# Substitutions in an antibody Fv designed against a SUI1 domain-containing protein

A surface that mixes acidic and basic side chains with small nonpolar patches asks a binder to cover the patches without burying charges unpaired. The site examined here, on a SUI1 domain-containing protein from Pyramidobacter, poses this problem to an antibody Fv. All structures and binding outcomes are computed predictions, with no experimental support.

Target sequence, possibly one domain of the protein: MGLSREPARLSAKEPSRADAEPARDHALETAPLRLFLERKGRSGKNVTRLAGLPSGERSSRLVKELKQNLGCGAAIEEEDVFFQGDQRARLSKLLKDLGARNVKIV

Starting design: VH: EVQLVQSGAEVKKPGESLKISCKGSGYKFPYYYVGWVRQMPGKGLEWMGVIDPSDSETRYSPSFQGQVTISADKSISTAYLQWSSLKASDTAMYYCARTKPYGSGYTYFGKMDVWGKGTTVTVSS VL: QSVLTQPPSASGTPGQRVTISCSGSSSNIGGNDVYWYQQLPGTAPKLFIYRNNKRPSGVPDRFSGSKSGTSASLAISGLRSEDEADYYCAAGDISLGAGVFGTGTKVTVL

In silico complex, binder last:
Amino acid sequence: MGLSREPARLSAKEPSRADAEPARDHALETAPLRLFLERKGRSGKNVTRLAGLPSGERSSRLVKELKQNLGCGAAIEEEDVFFQGDQRARLSKLLKDLGARNVKIV
Amino acid sequence: EVQLVQSGAEVKKPGESLKISCKGSGYKFPYYYVGWVRQMPGKGLEWMGVIDPSDSETRYSPSFQGQVTISADKSISTAYLQWSSLKASDTAMYYCARTKPYGSGYTYFGKMDVWGKGTTVTVSS
Amino acid sequence: QSVLTQPPSASGTPGQRVTISCSGSSSNIGGNDVYWYQQLPGTAPKLFIYRNNKRPSGVPDRFSGSKSGTSASLAISGLRSEDEADYYCAAGDISLGAGVFGTGTKVTVL
Repeated sequence: MGLSREPARLSAKEPSRADAEPARDHALETAPLRLFLERKGRSGKNVTRLAGLPSGERSSRLVKELKQNLGCGAAIEEEDVFFQGDQRARLSKLLKDLGARNVKIV
Repeated sequence: EVQLVQSGAEVKKPGESLKISCKGSGYKFPYYYVGWVRQMPGKGLEWMGVIDPSDSETRYSPSFQGQVTISADKSISTAYLQWSSLKASDTAMYYCARTKPYGSGYTYFGKMDVWGKGTTVTVSS
Repeated sequence: QSVLTQPPSASGTPGQRVTISCSGSSSNIGGNDVYWYQQLPGTAPKLFIYRNNKRPSGVPDRFSGSKSGTSASLAISGLRSEDEADYYCAAGDISLGAGVFGTGTKVTVL
């Protein structure tokens, strides 16, 4: 009973993948990520600005993951991401858990 | 409006020390890096290094490591470039620029969107 | 020190398209975004293109940037006399841990 839809043999990576250290995302690891507290709108509500993300779709996927984990709204403006509320501590921890090593709260 | 105001022109002799300044206004100074760029007479631009004023973390181009000191005092929104002992080859225009880094590799290079008008440094005997 | 290579000069008549190349390596342009600066005589540089192909407010849309592999290009369509200036590309270089500028291109309007 073969892999009639998939041509070549699927690599045996499932056991390898389970045992291997996940490849670190070098772009995320070294990116100069900075977290700023800002005020927005007439009410002066807190927003957290995340700056320093690399270009491309990887950062877009990361932003979706961050929104999901924080459970709050976020928007991208001029390659910065603005999260509702003061999320600096939560974002710093989450980014580091995802492999970032150059994170600062400003 | 966002501005970087640099200190005035300097005429010095070899062996003298010098500290030039770059004062930012119209924005939250610690929220952006400050980069320094050299332009020798009739030559191109050379990236010297950059400082994050929020914590004074610096990066230097290898060509300038150990040759200059970049520092900042965020309480007065000012970055500095200094030499302990000037050489004639330090004769150049020195620009500061507000820098928003993007990317990777610990380069701290990025968008230099606001520039000072420059400080001319002349070193001659 | 590592630099990005540009032609020393480029020229055109008013209305022509001029392109300026910027040649780098995998450690700079190949892995990092490219920036372009215009320097009018006697003035500070001014940002014209950031992150390969984006223009700041106030830069005319006749300026465009692109990047392919380890090379980048600045194009000036509809060349005008006020475009006569030096142009520099720039990028971060991960091997150096530093920024690098191109060698510069003097654009002359004939």

Numbering is sequential along each chain and follows no antibody scheme. In the starting model, heavy-chain D52, D55 and E57 face target K104, with D52 also pairing with target R34. Heavy-chain Y31 lies against target F36 and V106, CDR-H3 covers target T30 and P32, and the light chain meets target S55 and E79. Each mutant is made from and compared with the current lead, initially this design.

1. With heavy-chain Y31V and Y102I, the Fv is predicted to bind far worse. In CDR-H1, valine still touches target F36 but gives up the tyrosine's contact with target V106 and its hydrogen bond to the target L37 backbone. Position 102 in CDR-H3 only grazes the target with either residue. The Fv shifts, and heavy-chain G105 and Y106 release target T30, suggesting a cost spread over both loops. Neither substitution is kept.

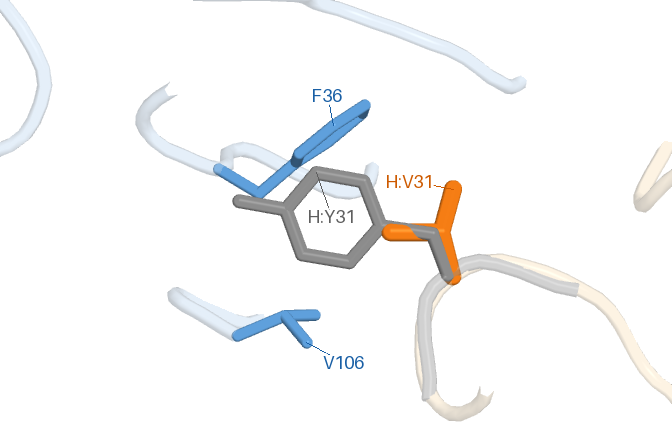
Heavy-chain Y31V near target F36 and V106, with the old binder laid onto the new pose (old side chain gray, new orange, target residues blue). In every panel, a dashed line is a polar contact in that particular model; only those that persist from model to model count as bonds in the text.

2. With heavy-chain P101I and light-chain R51I, the Fv is predicted to bind better. Heavy-chain I101 rests on target P32, as the proline does. In CDR-L2, isoleucine keeps contact with target E79 but loses the arginine's salt bridge to it and hydrogen bond to target S55. In the shifted pose, heavy-chain G103 and G105 form backbone-to-backbone hydrogen bonds with target G52 and T30, respectively. Removing proline may let CDR-H3 settle, although neither substitution is tested alone. This mutant becomes the current lead.

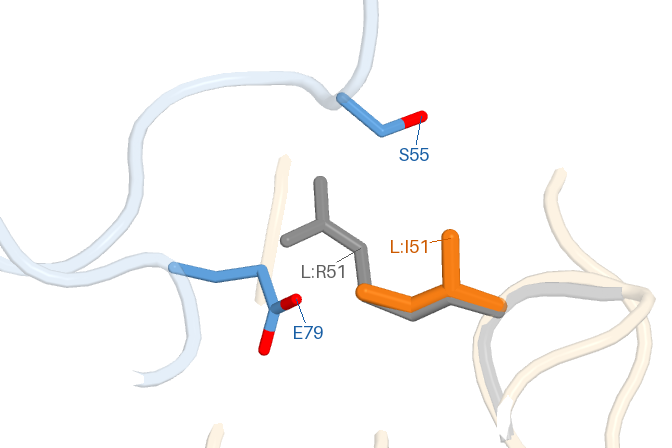
Light-chain R51I near target S55 and E79, with the old binder laid onto the new pose.

3. Light-chain Y50K, I94T and G97D make the modelled interaction much weaker. At framework position 50, a ring lying against target E79 gives way to a lysine that pairs with target E78 and E79; the CDR-L3 positions make no lasting contact. The pose moves, and hydrogen bonds from heavy-chain G105 to target T30 and heavy-chain Y108 to target N102 disappear. The new ion pairs apparently fail to compensate, and the current lead stands.

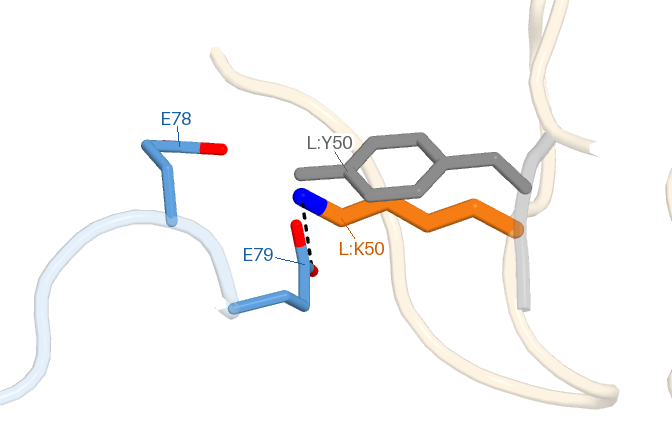
Light-chain Y50K beside target E78 and E79.

4. The mutant carrying heavy-chain Y108K and light-chain I51L is expected to be a much weaker binder. Heavy-chain Y108 hydrogen-bonds to target N102, whereas lysine only brushes target P32 and N102. The leucine touches target S55 as well as E79, but the Fv shifts and heavy-chain E57 parts from target R34. Losing the tyrosine is a plausible cause, though not an isolated one. Both substitutions are dropped.

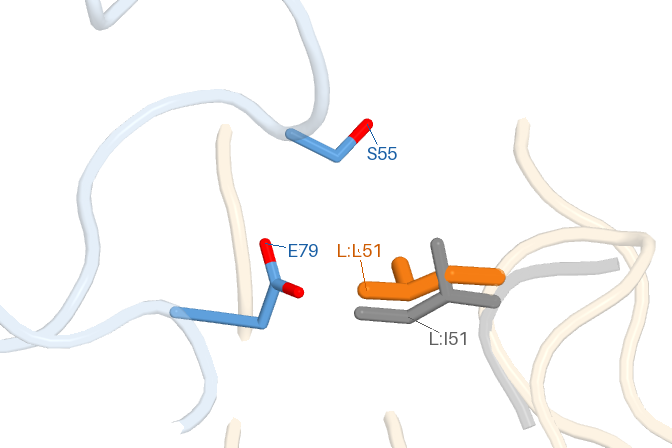
Light-chain I51L beside target S55 and E79.

5. Heavy-chain E57D and light-chain L96E leave predicted binding about the same. In CDR-H2, the shorter acid keeps the salt bridge to target K104 and loses the one to target R34, which therefore seems dispensable. Light-chain position 96 has no stable contact before or after. The current lead is retained.

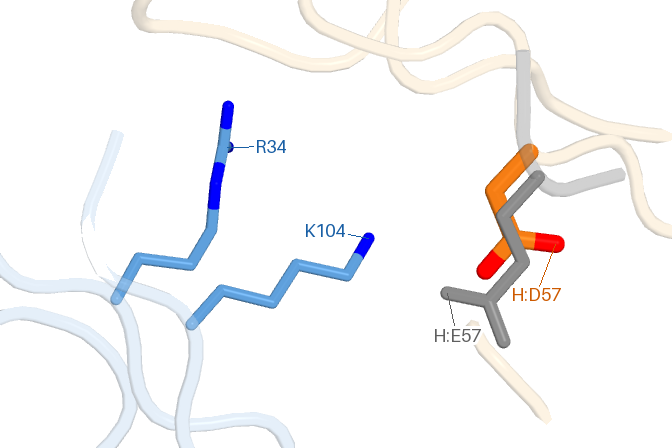
Heavy-chain E57D with target R34 and K104.

6. Heavy-chain Y31W and Y102D, with light-chain L96T, give an Fv predicted to bind far more weakly. In the current lead, heavy-chain Y31 spans target F36, E38 and V106, and heavy-chain Y102 lies against target E79. The mutant cannot be placed reliably, so its contacts are unknown. Tryptophan may be too bulky, or aspartate may repel target E79. None of the substitutions is kept.

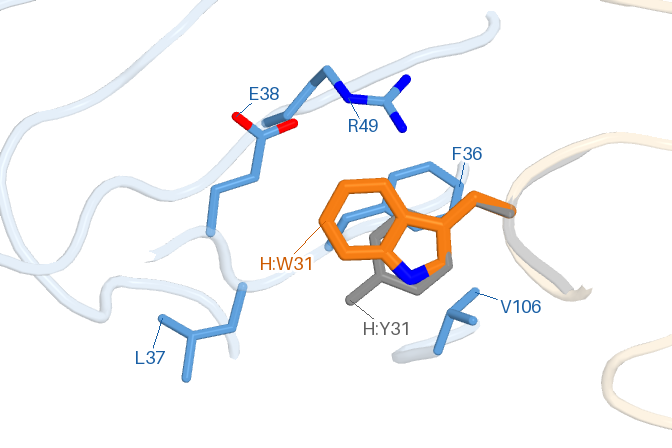
Heavy-chain Y31W with target F36, L37, E38, R49 and V106.

7. Combining heavy-chain Y31L and Y33G makes the modelled interaction far weaker. The substitutions remove the hydroxyl groups that bond to the target L37 backbone and to target R34, and no dependable pose emerges. Stripping both rings from CDR-H1 probably costs contact surface, and glycine may also loosen the loop. The current lead is unchanged.

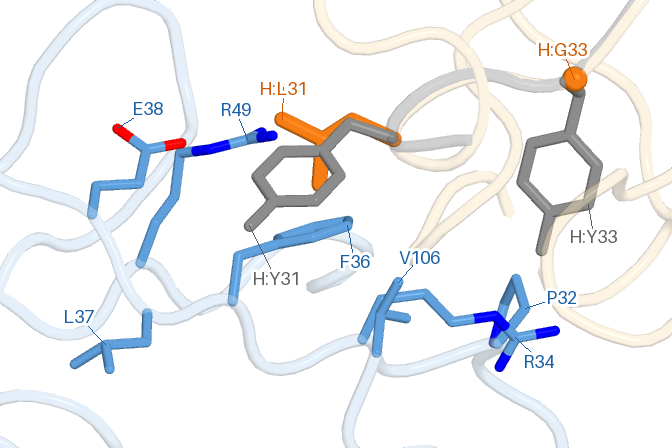
Heavy-chain Y31L and Y33G, laid onto the earlier design's pose, near target P32, R34, F36 and L37.

8. Heavy-chain Y31V and Y102I, now made in the background of mutant 2, yield an Fv predicted to bind more tightly. The pose shifts so that valine sits against target F36 and R49, while isoleucine meets target P54 and S55 in place of the tyrosine's contact with E79. The backbones of heavy-chain P30 and V31 hydrogen-bond to target R34, heavy-chain Y33 loses its bond there, and heavy-chain K28 pairs with target E38. The contrast with mutant 1 suggests that this pair depends on heavy-chain I101, light-chain I51 or both. It is carried forward into the current lead.

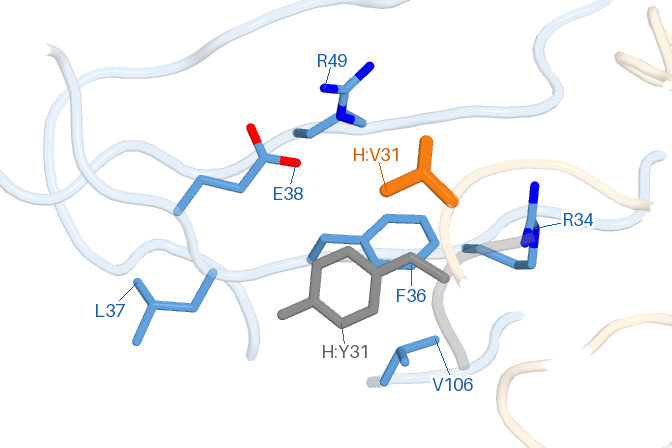
Heavy-chain Y31V with target R34, F36, L37, E38, R49 and V106.

9. With heavy-chain S54Y and I102L and light-chain Y50R, the Fv is expected to be a far weaker binder. Heavy-chain position 54 touches target V106 either way, but the leucine lies against target E79 instead of P54 and S55. The arginine pairs with target E79, and heavy-chain Y108 slips off target P32. As in mutant 3, a new light-chain salt bridge accompanies a disturbed CDR-H3, which may outweigh it. The mutant is set aside.

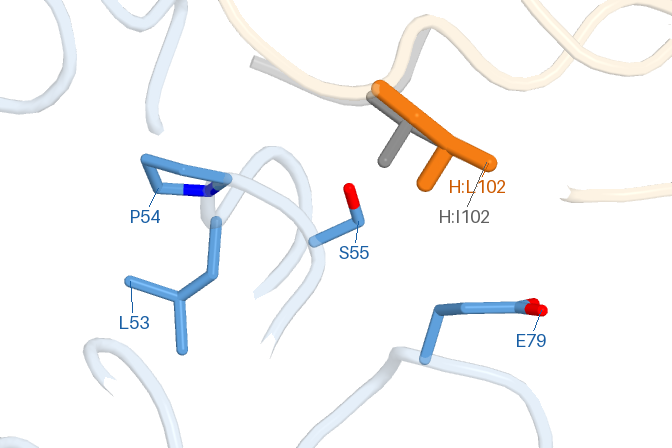
Heavy-chain I102L with target L53, P54, S55 and E79.

10. The mutant carrying heavy-chain E57D and I101V and light-chain G31S is predicted to bind better. Aspartate preserves the salt bridge to target K104, valine preserves the packing against target P32, and light-chain position 31 remains without a stable contact. Heavy-chain S54 loses touch with target V106. These contacts do not explain the gain. All three substitutions enter the current lead.

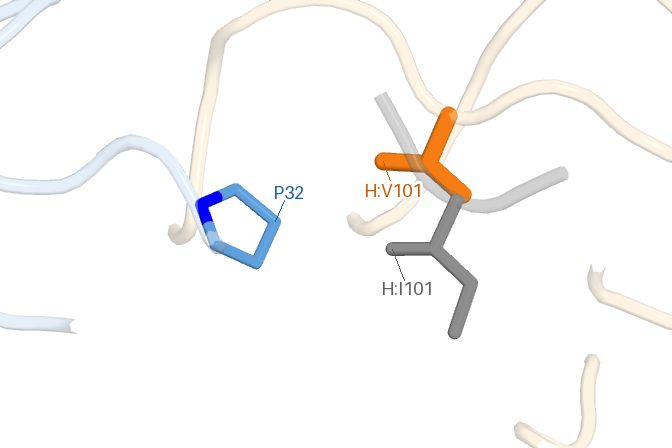
Heavy-chain I101V beside target P32.

11. Heavy-chain K28R and V31F make the modelled interaction weaker. Phenylalanine keeps the backbone hydrogen bond to target R34 and covers target F36, E38 and V106, but leaves target R49. Arginine fails to reproduce the lysine's salt bridge to target E38, and heavy-chain D52 no longer packs against target R34. The larger ring apparently does not offset these losses, and neither substitution is kept.

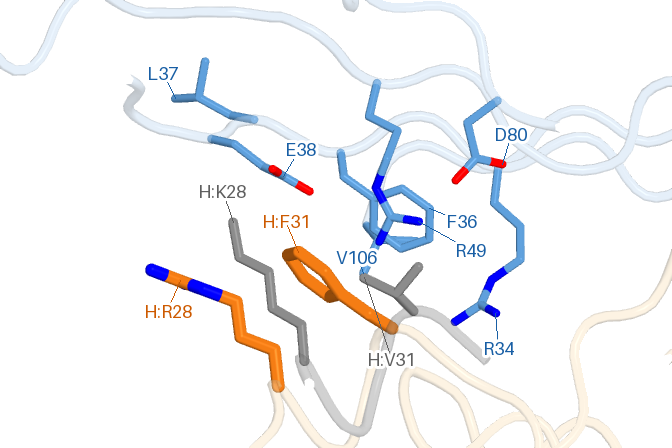
Heavy-chain V31F and K28R near target R34, F36, E38, R49 and V106.

12. With heavy-chain K28N, Y33D and R59S, the Fv is predicted to bind much worse. No trustworthy pose is obtained. Asparagine lacks the charge that pairs with target E38, and aspartate removes a ring from target R34 while adding an acid near the already acidic CDR-H2. Either could contribute, whereas heavy-chain R59 has no persistent target contact to lose. The current lead stands.

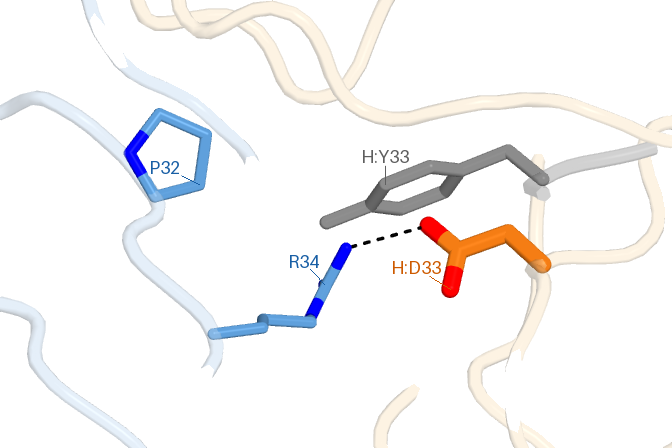
Heavy-chain Y33D with target P32 and R34.

13. Heavy-chain V31I, Y33N and G103A produce a mutant expected to be a much weaker binder. Its position on the target is uncertain. In the current lead, the valine contacts target F36 and R49, the tyrosine rests on target R34, and the glycine skims target A31 and P32. Loss of the ring may matter again, as may crowding from the added methyl groups. The substitutions are discarded.

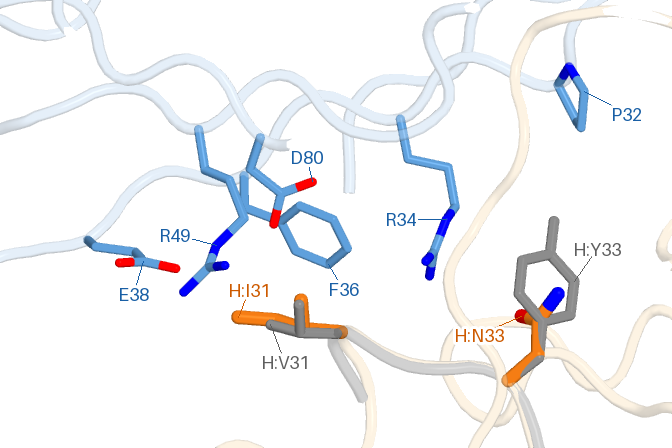
Heavy-chain V31I and Y33N, laid onto the earlier design's pose, near target P32, R34, F36 and R49.

14. After heavy-chain P30R and V101L, the modelled interaction gets far weaker. Arginine only grazes target F36, L37 and V106, and the backbone hydrogen bond from its position to target R34 is lost. Leucine still meets target P32, but the pose moves and heavy-chain G105 loses its bond to target T30. Either substitution may alter a loop shape that presents backbone groups to the target. Neither is retained.

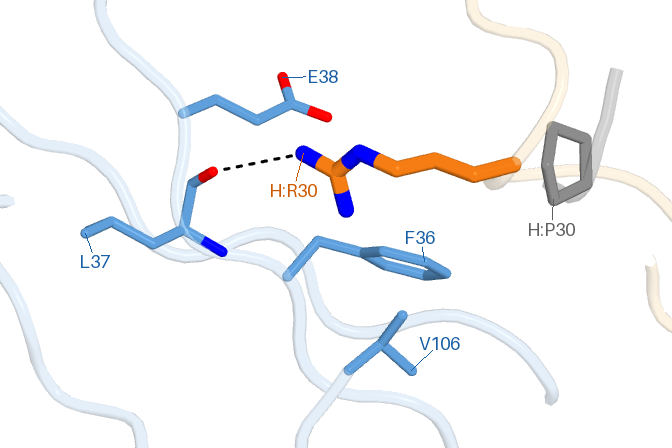
Heavy-chain P30R with target F36, L37, E38 and V106.

15. The Fv bearing heavy-chain K100R and G103T is predicted to bind far more weakly. It has no reliable pose. The original lysine pairs with target D80 while lying close to target R49, so a larger cation may be hard to accommodate. Alternatively, threonine may obstruct a backbone conformation available to glycine. The current lead is kept.

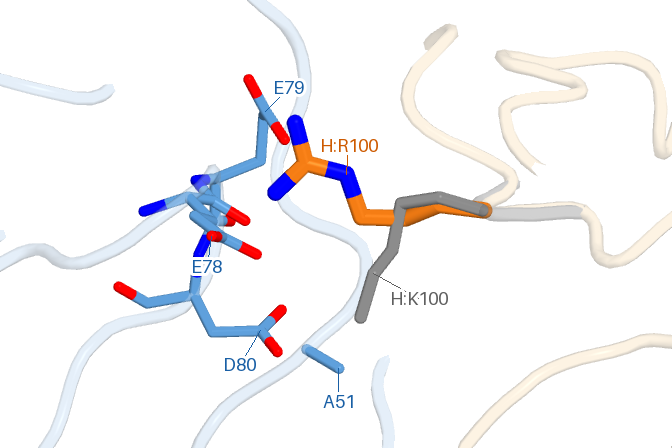
Heavy-chain K100R, laid onto the earlier design's pose, near target A51, E78, E79 and D80.

16. With heavy-chain D57Y and light-chain G30Y, the Fv is predicted to bind about as well as the current lead. In the shifted pose, heavy-chain positions 57 and 52 lose their salt bridges to target K104, while heavy-chain D55 packs against that lysine. The new CDR-L1 tyrosine reaches target P22, so gains and losses may cancel. The substitutions are not carried forward.

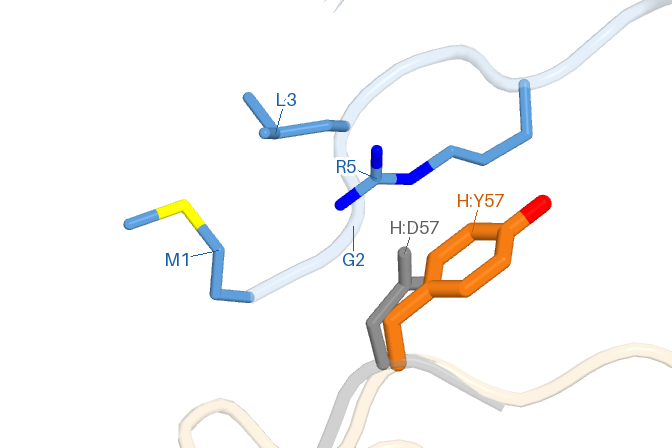
Heavy-chain D57Y with target M1, G2, L3 and R5, the old binder laid onto the new pose.

17. Heavy-chain Y33W and S104T give a mutant predicted to bind worse. Tryptophan lies against target P32 instead of R34, while heavy-chain position 104 stays at the edge of target T30. As the pose shifts, target R34 gains salt bridges with heavy-chain D55 and D57 but loses its hydrogen bonds to the backbones of heavy-chain P30 and V31. The exchange appears unfavorable, and the current lead stands.

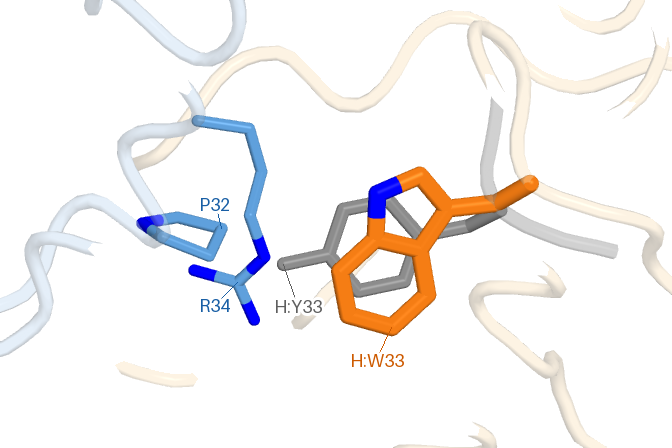
Heavy-chain Y33W with target P32 and R34.

The best design overall is mutant 10, which has a confidently modelled interface and is predicted to bind far better than the starting design. Relative to the start, it carries heavy-chain Y31V, E57D, P101V and Y102I, and light-chain G31S and R51I.

Final design: VH: EVQLVQSGAEVKKPGESLKISCKGSGYKFPVYYVGWVRQMPGKGLEWMGVIDPSDSDTRYSPSFQGQVTISADKSISTAYLQWSSLKASDTAMYYCARTKVIGSGYTYFGKMDVWGKGTTVTVSS VL: QSVLTQPPSASGTPGQRVTISCSGSSSNIGSNDVYWYQQLPGTAPKLFIYINNKRPSGVPDRFSGSKSGTSASLAISGLRSEDEADYYCAAGDISLGAGVFGTGTKVTVL

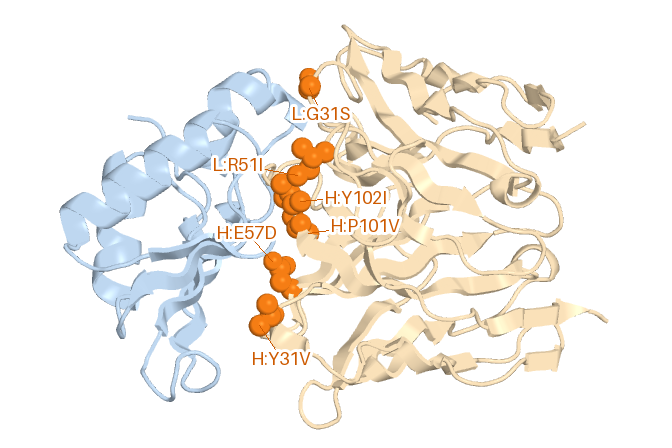
The whole final complex, with the target pale blue, the binder pale orange and side chains that differ from the start as orange spheres.

The predictions favor an interface carried mainly by the heavy chain, with compact nonpolar side chains on the small patches: heavy-chain V31 on target F36, heavy-chain V101 on target P32, and heavy-chain I102 on target P54. Light-chain I51 and D33 meet target S55 alongside. The benefit of heavy-chain V31 and I102 is joint and depends on the surrounding sequence.

The favored model also surrounds target R34 with the heavy-chain Y33 ring, the D52 carboxylate and the backbone of P30 and V31. Acids in CDR-H2 face target K104, although the one at heavy-chain position 57 appears replaceable. Heavy-chain K28, K100 and K111 pair with target E38, D80 and E79, respectively, while heavy-chain G105 and Y108 hydrogen-bond to target T30 and N102.

The predictions argue against replacing heavy-chain P30, Y33 or Y108, enlarging heavy-chain G103, or placing a cation at light-chain position 50, though each warning rests on combined substitutions. Across the series, they favor preserving the fit of CDR-H1 and CDR-H3 over adding salt bridges at its expense.